# Shaping a nanobody around a tryptophan

A tryptophan sits on a strand of our target, a putative ArsR family regulatory protein from Pseudomonadota. The starting binder, a 124-residue nanobody, surrounds it with residues from both its framework and its binding loops, the CDRs. Every structure and binding effect described here is computed, not measured.

Target: MSIDLDEIIKALAHPVRRDILNWLKDPKVQFPEQVHNHEYGICAGQIDQRCGLSQSTVSAHLATLQRAGLISSQKAGQWHFFRRNEDVIQAFIQAITEELSLPQ

Starting nanobody: QVQLQESGGGLVQAGESLRLSCAASGGTGSIKAMGWFRQAPGKEREFVASINVASGETYAMDFVKGRFTISRDNSKNTLYLQMNSLKPEDTAVYYCAARVRVYSGGRTYYNDYWGQGTQVTVSS

Predicted structure:
Amino acid sequence: MSIDLDEIIKALAHPVRRDILNWLKDPKVQFPEQVHNHEYGICAGQIDQRCGLSQSTVSAHLATLQRAGLISSQKAGQWHFFRRNEDVIQAFIQAITEELSLPQ
Amino acid sequence: QVQLQESGGGLVQAGESLRLSCAASGGTGSIKAMGWFRQAPGKEREFVASINVASGETYAMDFVKGRFTISRDNSKNTLYLQMNSLKPEDTAVYYCAARVRVYSGGRTYYNDYWGQGTQVTVSS
């Protein structure tokens, strides 16, 4: 799998974006008010409310995470859902581990 | 403050049609989108179709595409779902939903409001 290490590192260099990724690990626990479509992820409005930030600010954070490949969106009309790209996240962990680990 | 009330559900046979209505009241000027969701027994509520209030643009999920048509009468603040060629798997409680822009605590965000639901039962 090809990933952009620099884009991912830049995307992770903000606490709000790390919080979003952590919350999306357990979406039913972290977003209990969403009663629909958990297979698609968490609706942007739920993420806005949990961040306590403007919709436009959170939208910019989500766009940054998406450009880095860390999350995907699914649009259902006016409802936008976001979920983690676990393959990308695992590839990043493996790549950074190989780059920074001591030789065996 | 937005209130949504669905109607038009019922018992029909496979292949028949139904038209659902959803009347919106209270603070309707802040509604940015309306849509239909459905919940079958033992399943999670799922998106069916939506309409953008300002542009009139519609979207419907593939599992109902070509069979269901969403529309809205702006003068009556009423959302419709025309359901044709109904199948037993369409049996569900159908919920009207509205995405409402809210300003609170110095910030703008979106809330979803839901109707009470209307039962659609399609017998084979």
């Amino acid at each position: 799998m090809s990933i952009d290490l620099d884009e991912i590192i830049k995307a992770l260099a903000h606490p709000v974006r790390r919080d979003i990724l952590n919350w999306l690990k357990d979406p039913k626990v972290q977003f209990p008010e969403q009663v629909h479509n958990h297979e698609y992820g968490i609706c942007a409005g739920q993420i806005d409310q949990r961040c306590g930030l403007s919709q436009s600010t959170v939208s910019a954070h989500l766009a940054t995470l998406q450009r880095a490949g860390l999350i995907s969106s699914q649009k259902a009309g006016q409802w936008h859902f976001f979920r983690r790209n676990e393959d990308v996240i695992q590839a990043f962990i493996q790549a950074i581990t190989e780059e920074l680990s001591l030789p065996q | 403050q937005v209130q949504l009330q669905e109607s038009g559900g019922g018992l029909v046979q496979a292949g028949e049609s139904l038209r659902l209505s959803c009347a919106a009241s209270g603070g309707t000027g802040s509604i940015k989108a309306m849509g239909w969701f459905r919940q079958a027994p033992g399943k999670e509520r799922e998106f069916v179709a939506s309409i953008n209030v300002a542009s009139g643009e519609t979207y419907a999920m593939d599992f109902v595409k070509g069979r269901f048509t969403i529309s809205r009468d702006n003068s009556k603040n009423t959302l419709y779902l025309q359901m044709n060629s109904l199948k037993p798997e369409d049996t569900a409680v159908y919920y009207c939903a509205a995405r409402v822009r809210v300003y609170s605590g110095g910030r703008t965000y979106y809330n979803d409001y839901w109707g009470q639901g209307t039962q659609v039962t399609v017998s084979s």

Numbering runs sequentially along each chain, not by an antibody scheme. Each trial mutates the parent, the best nanobody so far, and only improvements carry forward.

## 1. N111H

Put simply, N111H is predicted to loosen the nanobody's grip. The CDR3 asparagine hydrogen-bonds to target Q49, whereas histidine only grazes target E33 and Q49. Binder S50 also loses its hydrogen bond to the backbone of target Q78, so either loss may contribute.

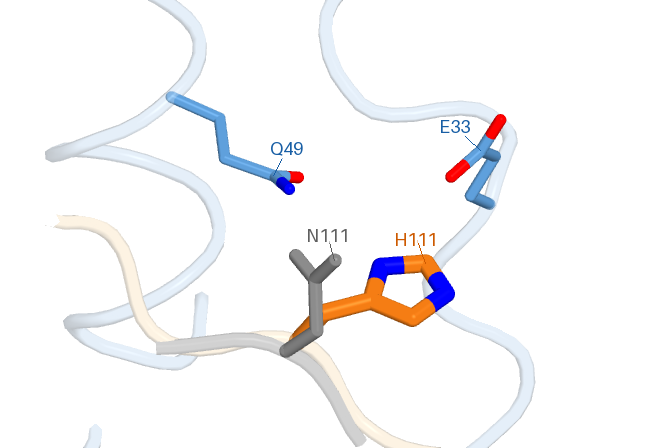
N111H beside target E33 and Q49, with the old side chain gray, the new one orange and target residues blue. Each close-up shows one of several predicted models, with close polar atoms joined by dashes; a bond that most other predictions lack is treated as absent in the text.

## 2. D112M

Compared with the parent, D112M is predicted to reduce affinity sharply. This CDR3 aspartate rests against the tryptophan, target W79, and hydrogen-bonds to it. Methionine is a poor hydrogen-bond partner, a plausible cause, but the variant's pose is too uncertain to interpret.

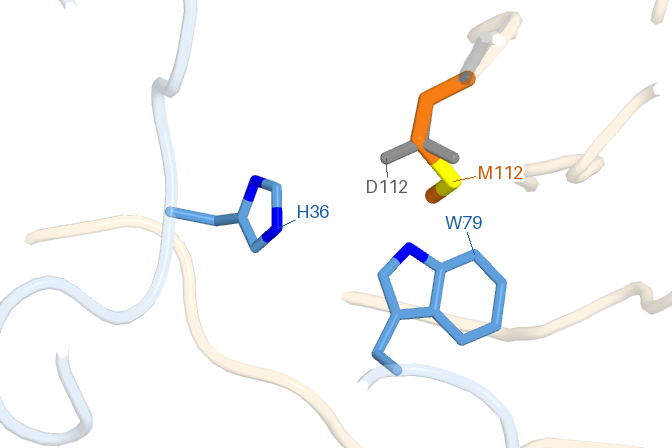
D112M laid onto the parent's pose, with target H36 and W79.

## 3. T108S

Incorporating T108S is expected to boost affinity, making this the new parent. Serine drops a methyl group from CDR3 and keeps the backbone-to-backbone hydrogen bond with target Q55. Binder E44 now lies near the like-charged target E39. Neither observation explains the gain.

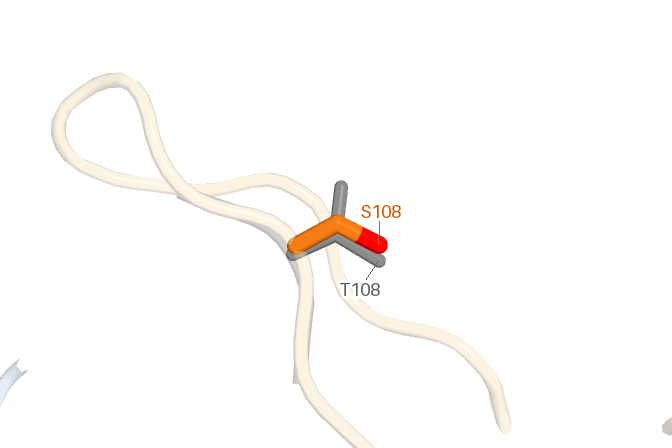
T108S, with no target residue near enough to draw.

## 4. S108D

Set against the parent, S108D comes out about equal in predicted affinity, so serine stays. The hydrogen bond to target Q55 survives, presumably because it uses only backbone atoms.

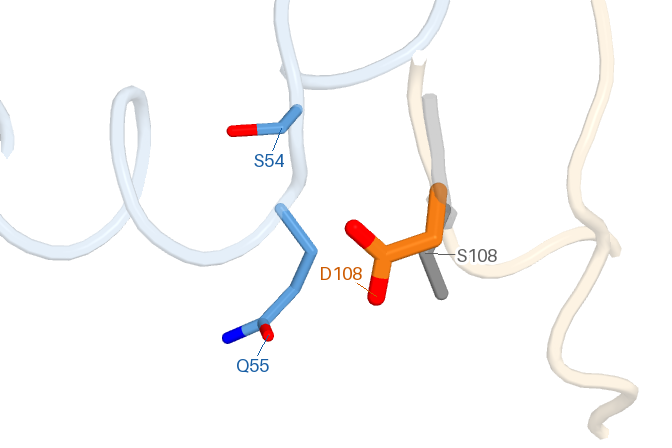
S108D with target S54 and Q55.

## 5. R99L+Y110R+N111K

The prediction for R99L+Y110R+N111K is probably tighter binding, and all three CDR3 mutations carry forward. Binder Y110 lies against target Q55 and bonds through its backbone to Q49. Arginine stays against Q55, shifts that backbone bond to target D48 and forms a salt bridge with the same residue. It also touches target A44 and hydrogen-bonds to S59 and the Q55 backbone.

Binder L99 gives up arginine's hydrogen bond to the backbone of target Q78 but nestles against Q78 and W79. K111 merely brushes target Q49, losing asparagine's bond. The new charge pair is an appealing explanation, though this trial cannot divide the credit.

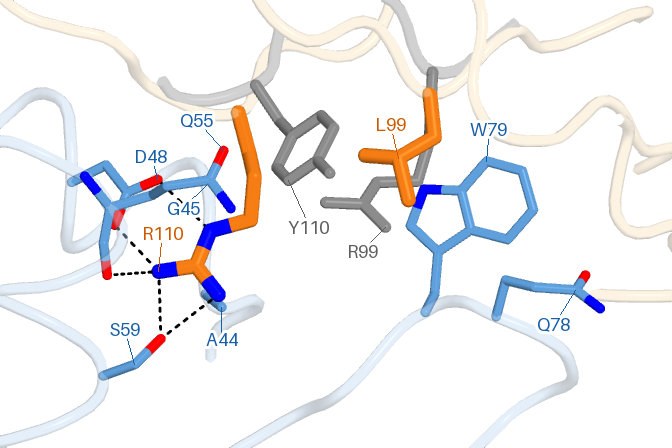
Y110R and R99L with target A44, G45, D48, Q55, S59, Q78 and W79.

## 6. Y59R+R101F+R110I

Y59R+R101F+R110I makes the modelled binder hold on far less tightly. Isoleucine cannot reproduce R110's salt bridge or side-chain hydrogen bonds and only skims target G45. In CDR2, R59 trades tyrosine's contact with target G77 for a potentially repulsive position near K75. F101 loses arginine's faint touch on target Q55.

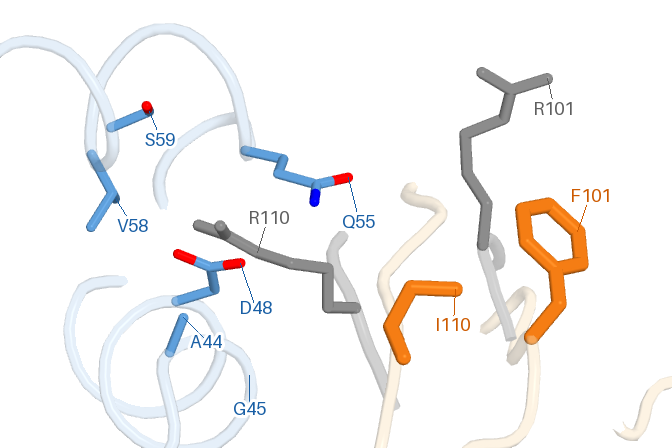
R110I and R101F with target A44, G45, D48, Q55, V58 and S59.

## 7. A33M

Relative to the parent, A33M is predicted to cut affinity greatly. The CDR1 alanine meets target Q78, and methionine reaches G77 and W79 as well. However, binder F47, L99 and Y109 lose touch with target G77, Q78 and Q49, respectively, suggesting that the added bulk disturbs the fit.

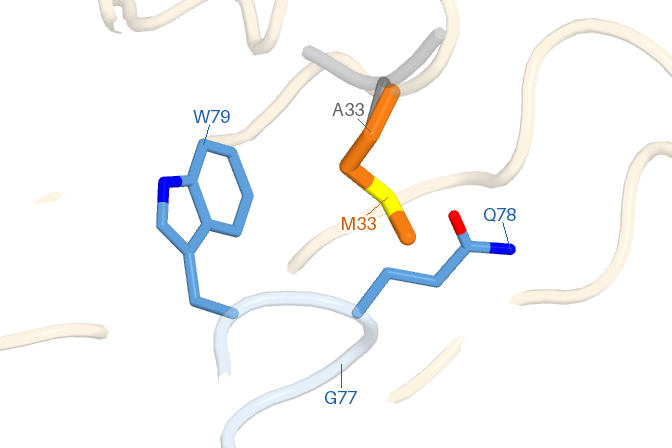
A33M with target G77, Q78 and W79.

## 8. R110D

Introducing R110D is expected to weaken binding severely. Arginine's network around target D48 disappears, leaving a glancing contact with G45. Aspartate is both short and negative, so it probably lacks the reach and the charge this site prefers.

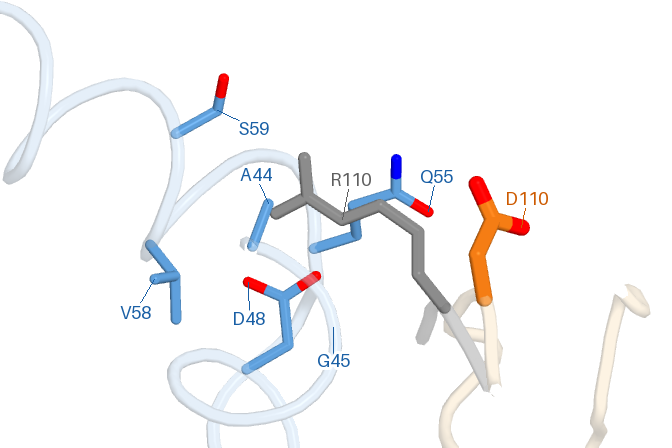
R110D with target A44, G45, D48, Q55, V58 and S59.

## 9. A97V+R107K+D112Q

A97V+R107K+D112Q falls below the parent in computed affinity. Within CDR3, V97 and Q112 preserve their predecessors' contacts with target W79. K107 still meets target S54 but loses arginine's contacts with G52 and L53, including a hydrogen bond to the G52 backbone. No single mutation can be blamed.

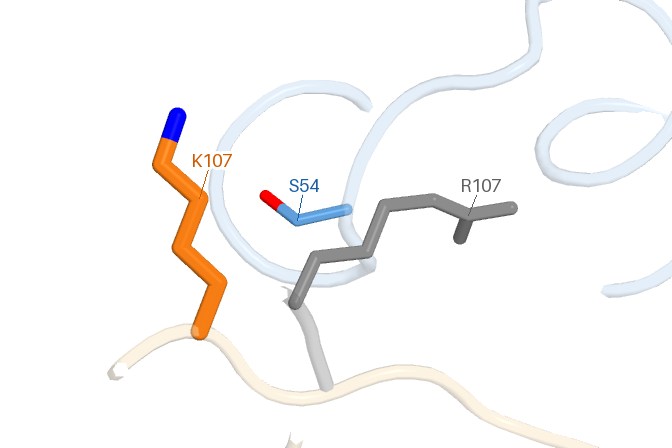
R107K with target S54, the parent laid onto the new pose.

## 10. N52V

N52V is flagged by the prediction as probably looser than the parent. The CDR2 asparagine leans on target Q78, which valine hardly reaches. A branched, nonpolar side chain may be a poorer neighbor for that glutamine.

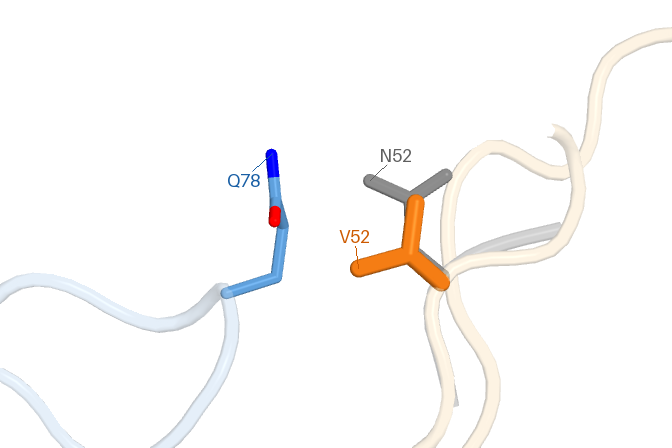
N52V with target Q78.

## 11. S50G

In short, S50G gives a weaker predicted hold. In this parent, the CDR2 serine hydrogen-bonds to target Q78 and sits against W79. Glycine, lacking a side chain, sustains neither interaction.

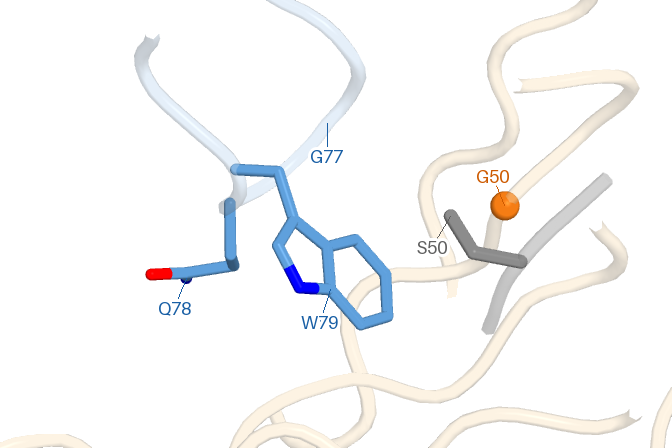
S50G with target G77, Q78 and W79.

## 12. S50A

Compared with the parent, S50A is predicted to lower affinity steeply. Alanine still touches target W79 but lacks the hydroxyl for bonding to Q78. Both replacements suggest that the hydroxyl is useful, although the contacts do not explain alanine's larger penalty.

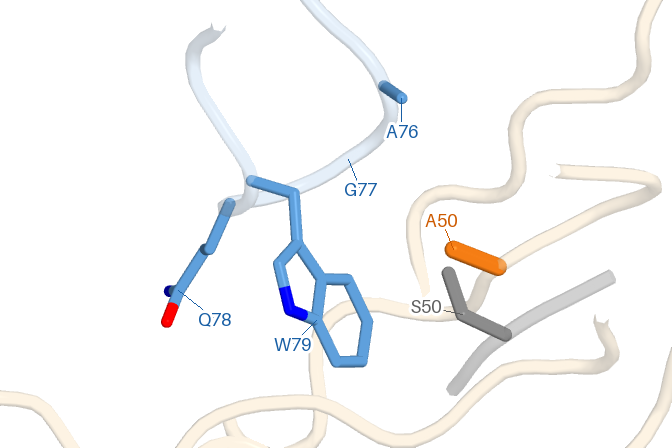
S50A with target A76, G77, Q78 and W79.

## 13. R101L

Incorporating R101L is expected to raise affinity, and it joins the parent. The CDR3 arginine scarcely meets target Q55, while leucine settles against it, perhaps fitting the glutamine's nonpolar stem better. Binder R110 also gains a backbone hydrogen bond to target Q49, and binder E44 regains a bond to the backbone of target N37.

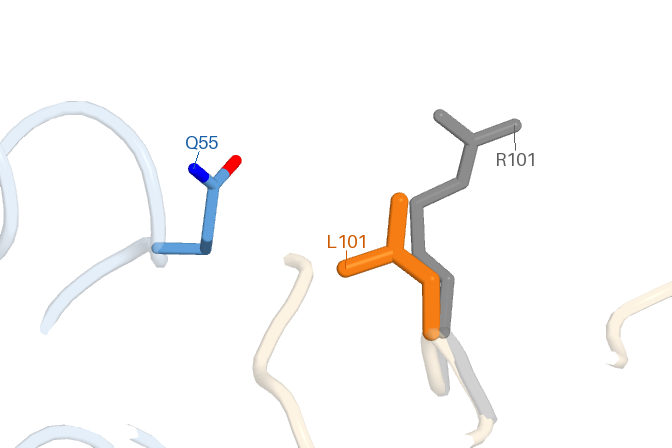
R101L with target Q55.

## 14. A97N

Set beside the parent, A97N comes out far weaker in predicted binding. Asparagine touches target W79 just as alanine does, but framework residues E44, R45 and F47 lose interactions with target H36 or N37. The larger side chain may nudge the framework out of place.

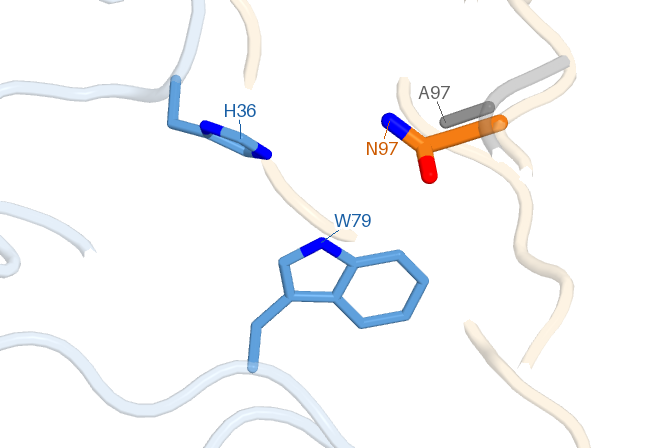
A97N with target H36 and W79.

## 15. A97M

The forecast for A97M is probably much looser binding. Contact with target W79 again persists, but binder L99 parts from target Q78, and binder R107 from target G52 and L53. With polar and nonpolar replacements both faring badly, size is the likely problem.

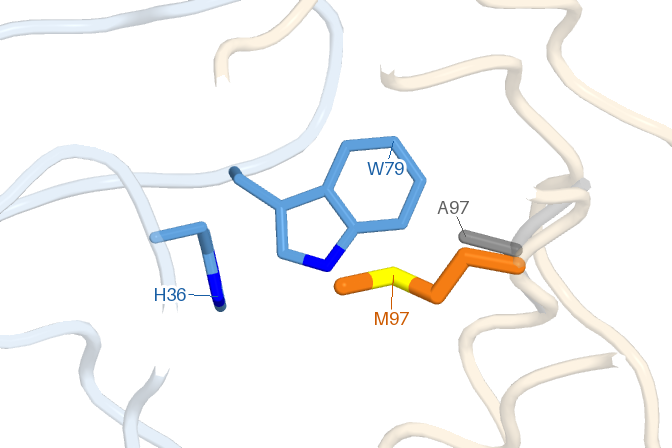
A97M with target H36 and W79.

## 16. N52D+V100A+R110Y

Put simply, N52D+V100A+R110Y makes the modelled binder stick less tightly. Y110 keeps contact with target Q55 and a backbone bond to D48, but loses the salt bridge and the bond to S59. Binder D52 retains only a trace of asparagine's contact with target Q78. CDR3 position 100 has no stable target partner before or after.

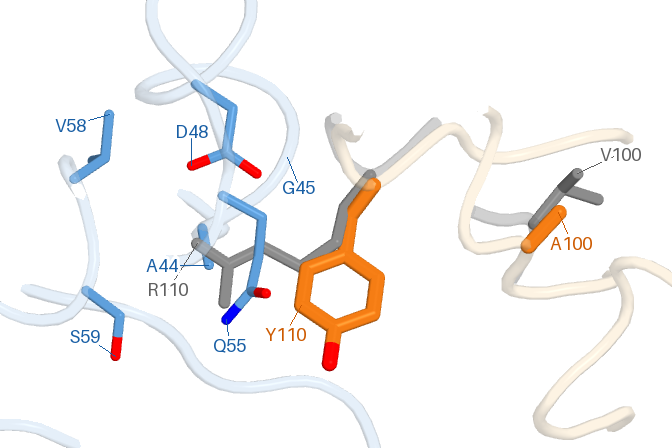
R110Y and V100A with target A44, G45, D48, Q55, V58 and S59.

## 17. L99T

Against the parent, L99T is predicted to reduce affinity greatly. Leucine spans target Q78 and W79, whereas threonine meets only W79. The shorter, more polar residue probably covers this patch less well.

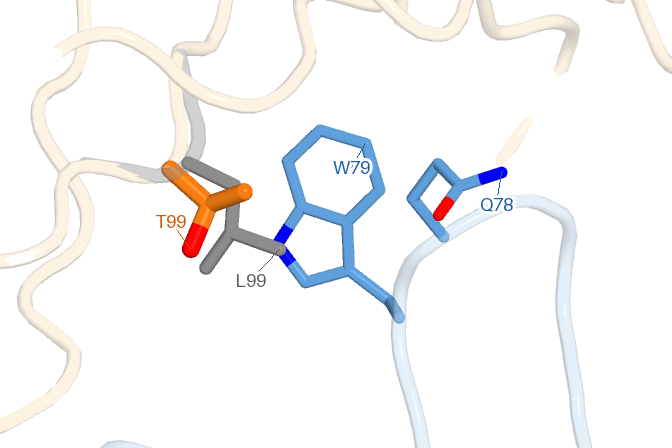
L99T with target Q78 and W79.

## 18. G35L+N52S+R110L

Adding G35L+N52S+R110L is expected to weaken binding drastically. The nanobody adopts a different pose: L110 leaves the target's D48 patch for I3, L5, A91 and A95, and S52 meets target Q94 instead of Q78. In CDR1, L35 finds no lasting contact, where glycine lightly touches target W79. Both crowding and the lost salt bridge could contribute.

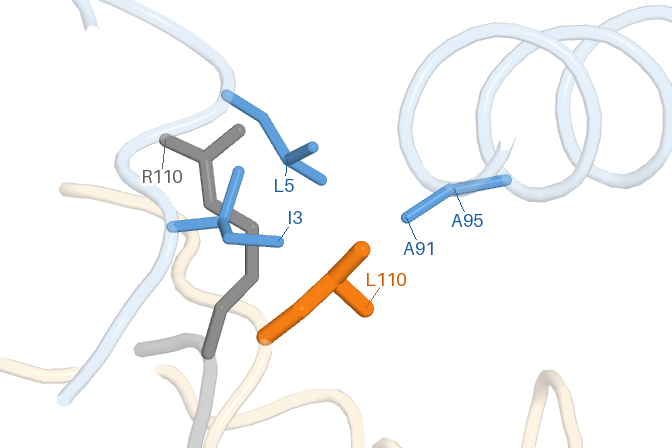
R110L with target I3, L5, A91 and A95, the parent laid onto the new pose.

## 19. G35I

G35I is flagged as probably far looser in predicted binding. The pose changes again, with isoleucine meeting target P32 rather than W79. Since this mutation suffices to move the nanobody, glycine likely leaves room that the tryptophan needs.

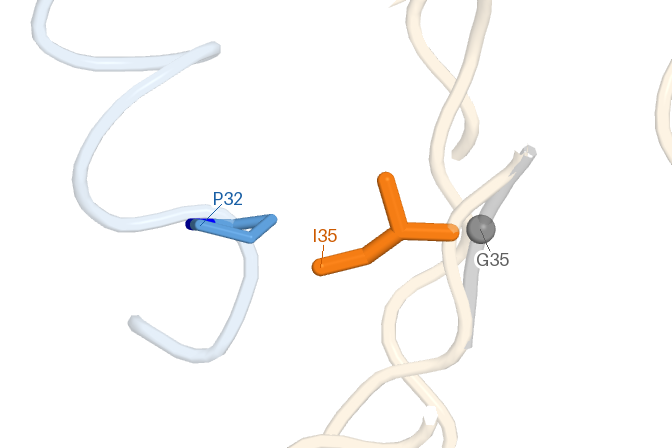
G35I with target P32, the parent laid onto the new pose.

## What this target wants

The best design comes from trial 13 and carries R99L+R101L+T108S+Y110R+N111K. It is predicted to bind far better than the starting nanobody, with a confidently modelled interface.

Final nanobody: QVQLQESGGGLVQAGESLRLSCAASGGTGSIKAMGWFRQAPGKEREFVASINVASGETYAMDFVKGRFTISRDNSKNTLYLQMNSLKPEDTAVYYCAALVLVYSGGRSYRKDYWGQGTQVTVSS

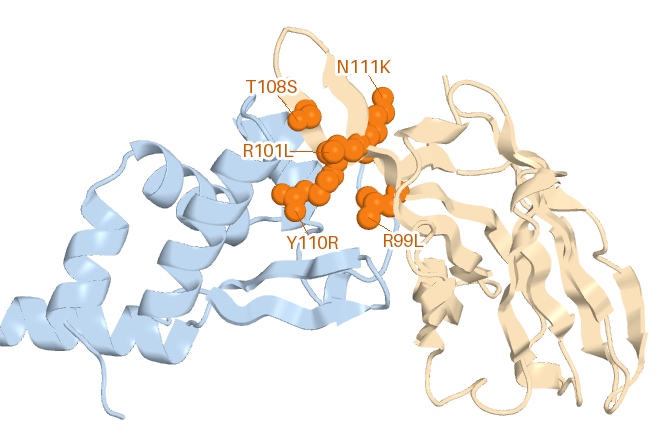
The final complex, with the target pale blue, the binder pale orange and side chains that differ from the start as orange spheres.

Around target Q78 and W79, the predictions favor a close-fitting cradle. On the binder, that means small residues at A33, G35 and A97, a hydrophobic leucine at 99, and polar side chains at S50, N52 and D112, the last hydrogen-bonding to the tryptophan. Framework residues F37, E44, R45, F47 and W114 hold the target's neighboring V35–H38 stretch, though no trial mutates them.

Around target D48 and Q55, the predictions favor a long, positive arginine at binder position 110 and leucine at 101. Position 108 bonds through its backbone and accepts serine or aspartate, while binder R107 lies along the target's G52–S54 loop.

The predictions argue against adding bulk at binder positions 33, 35 or 97, removing the hydroxyl at 50, putting nonpolar residues at 52 or 112, and reversing the charge at 110. Near this tryptophan, leaving room appears to matter as much as making contact.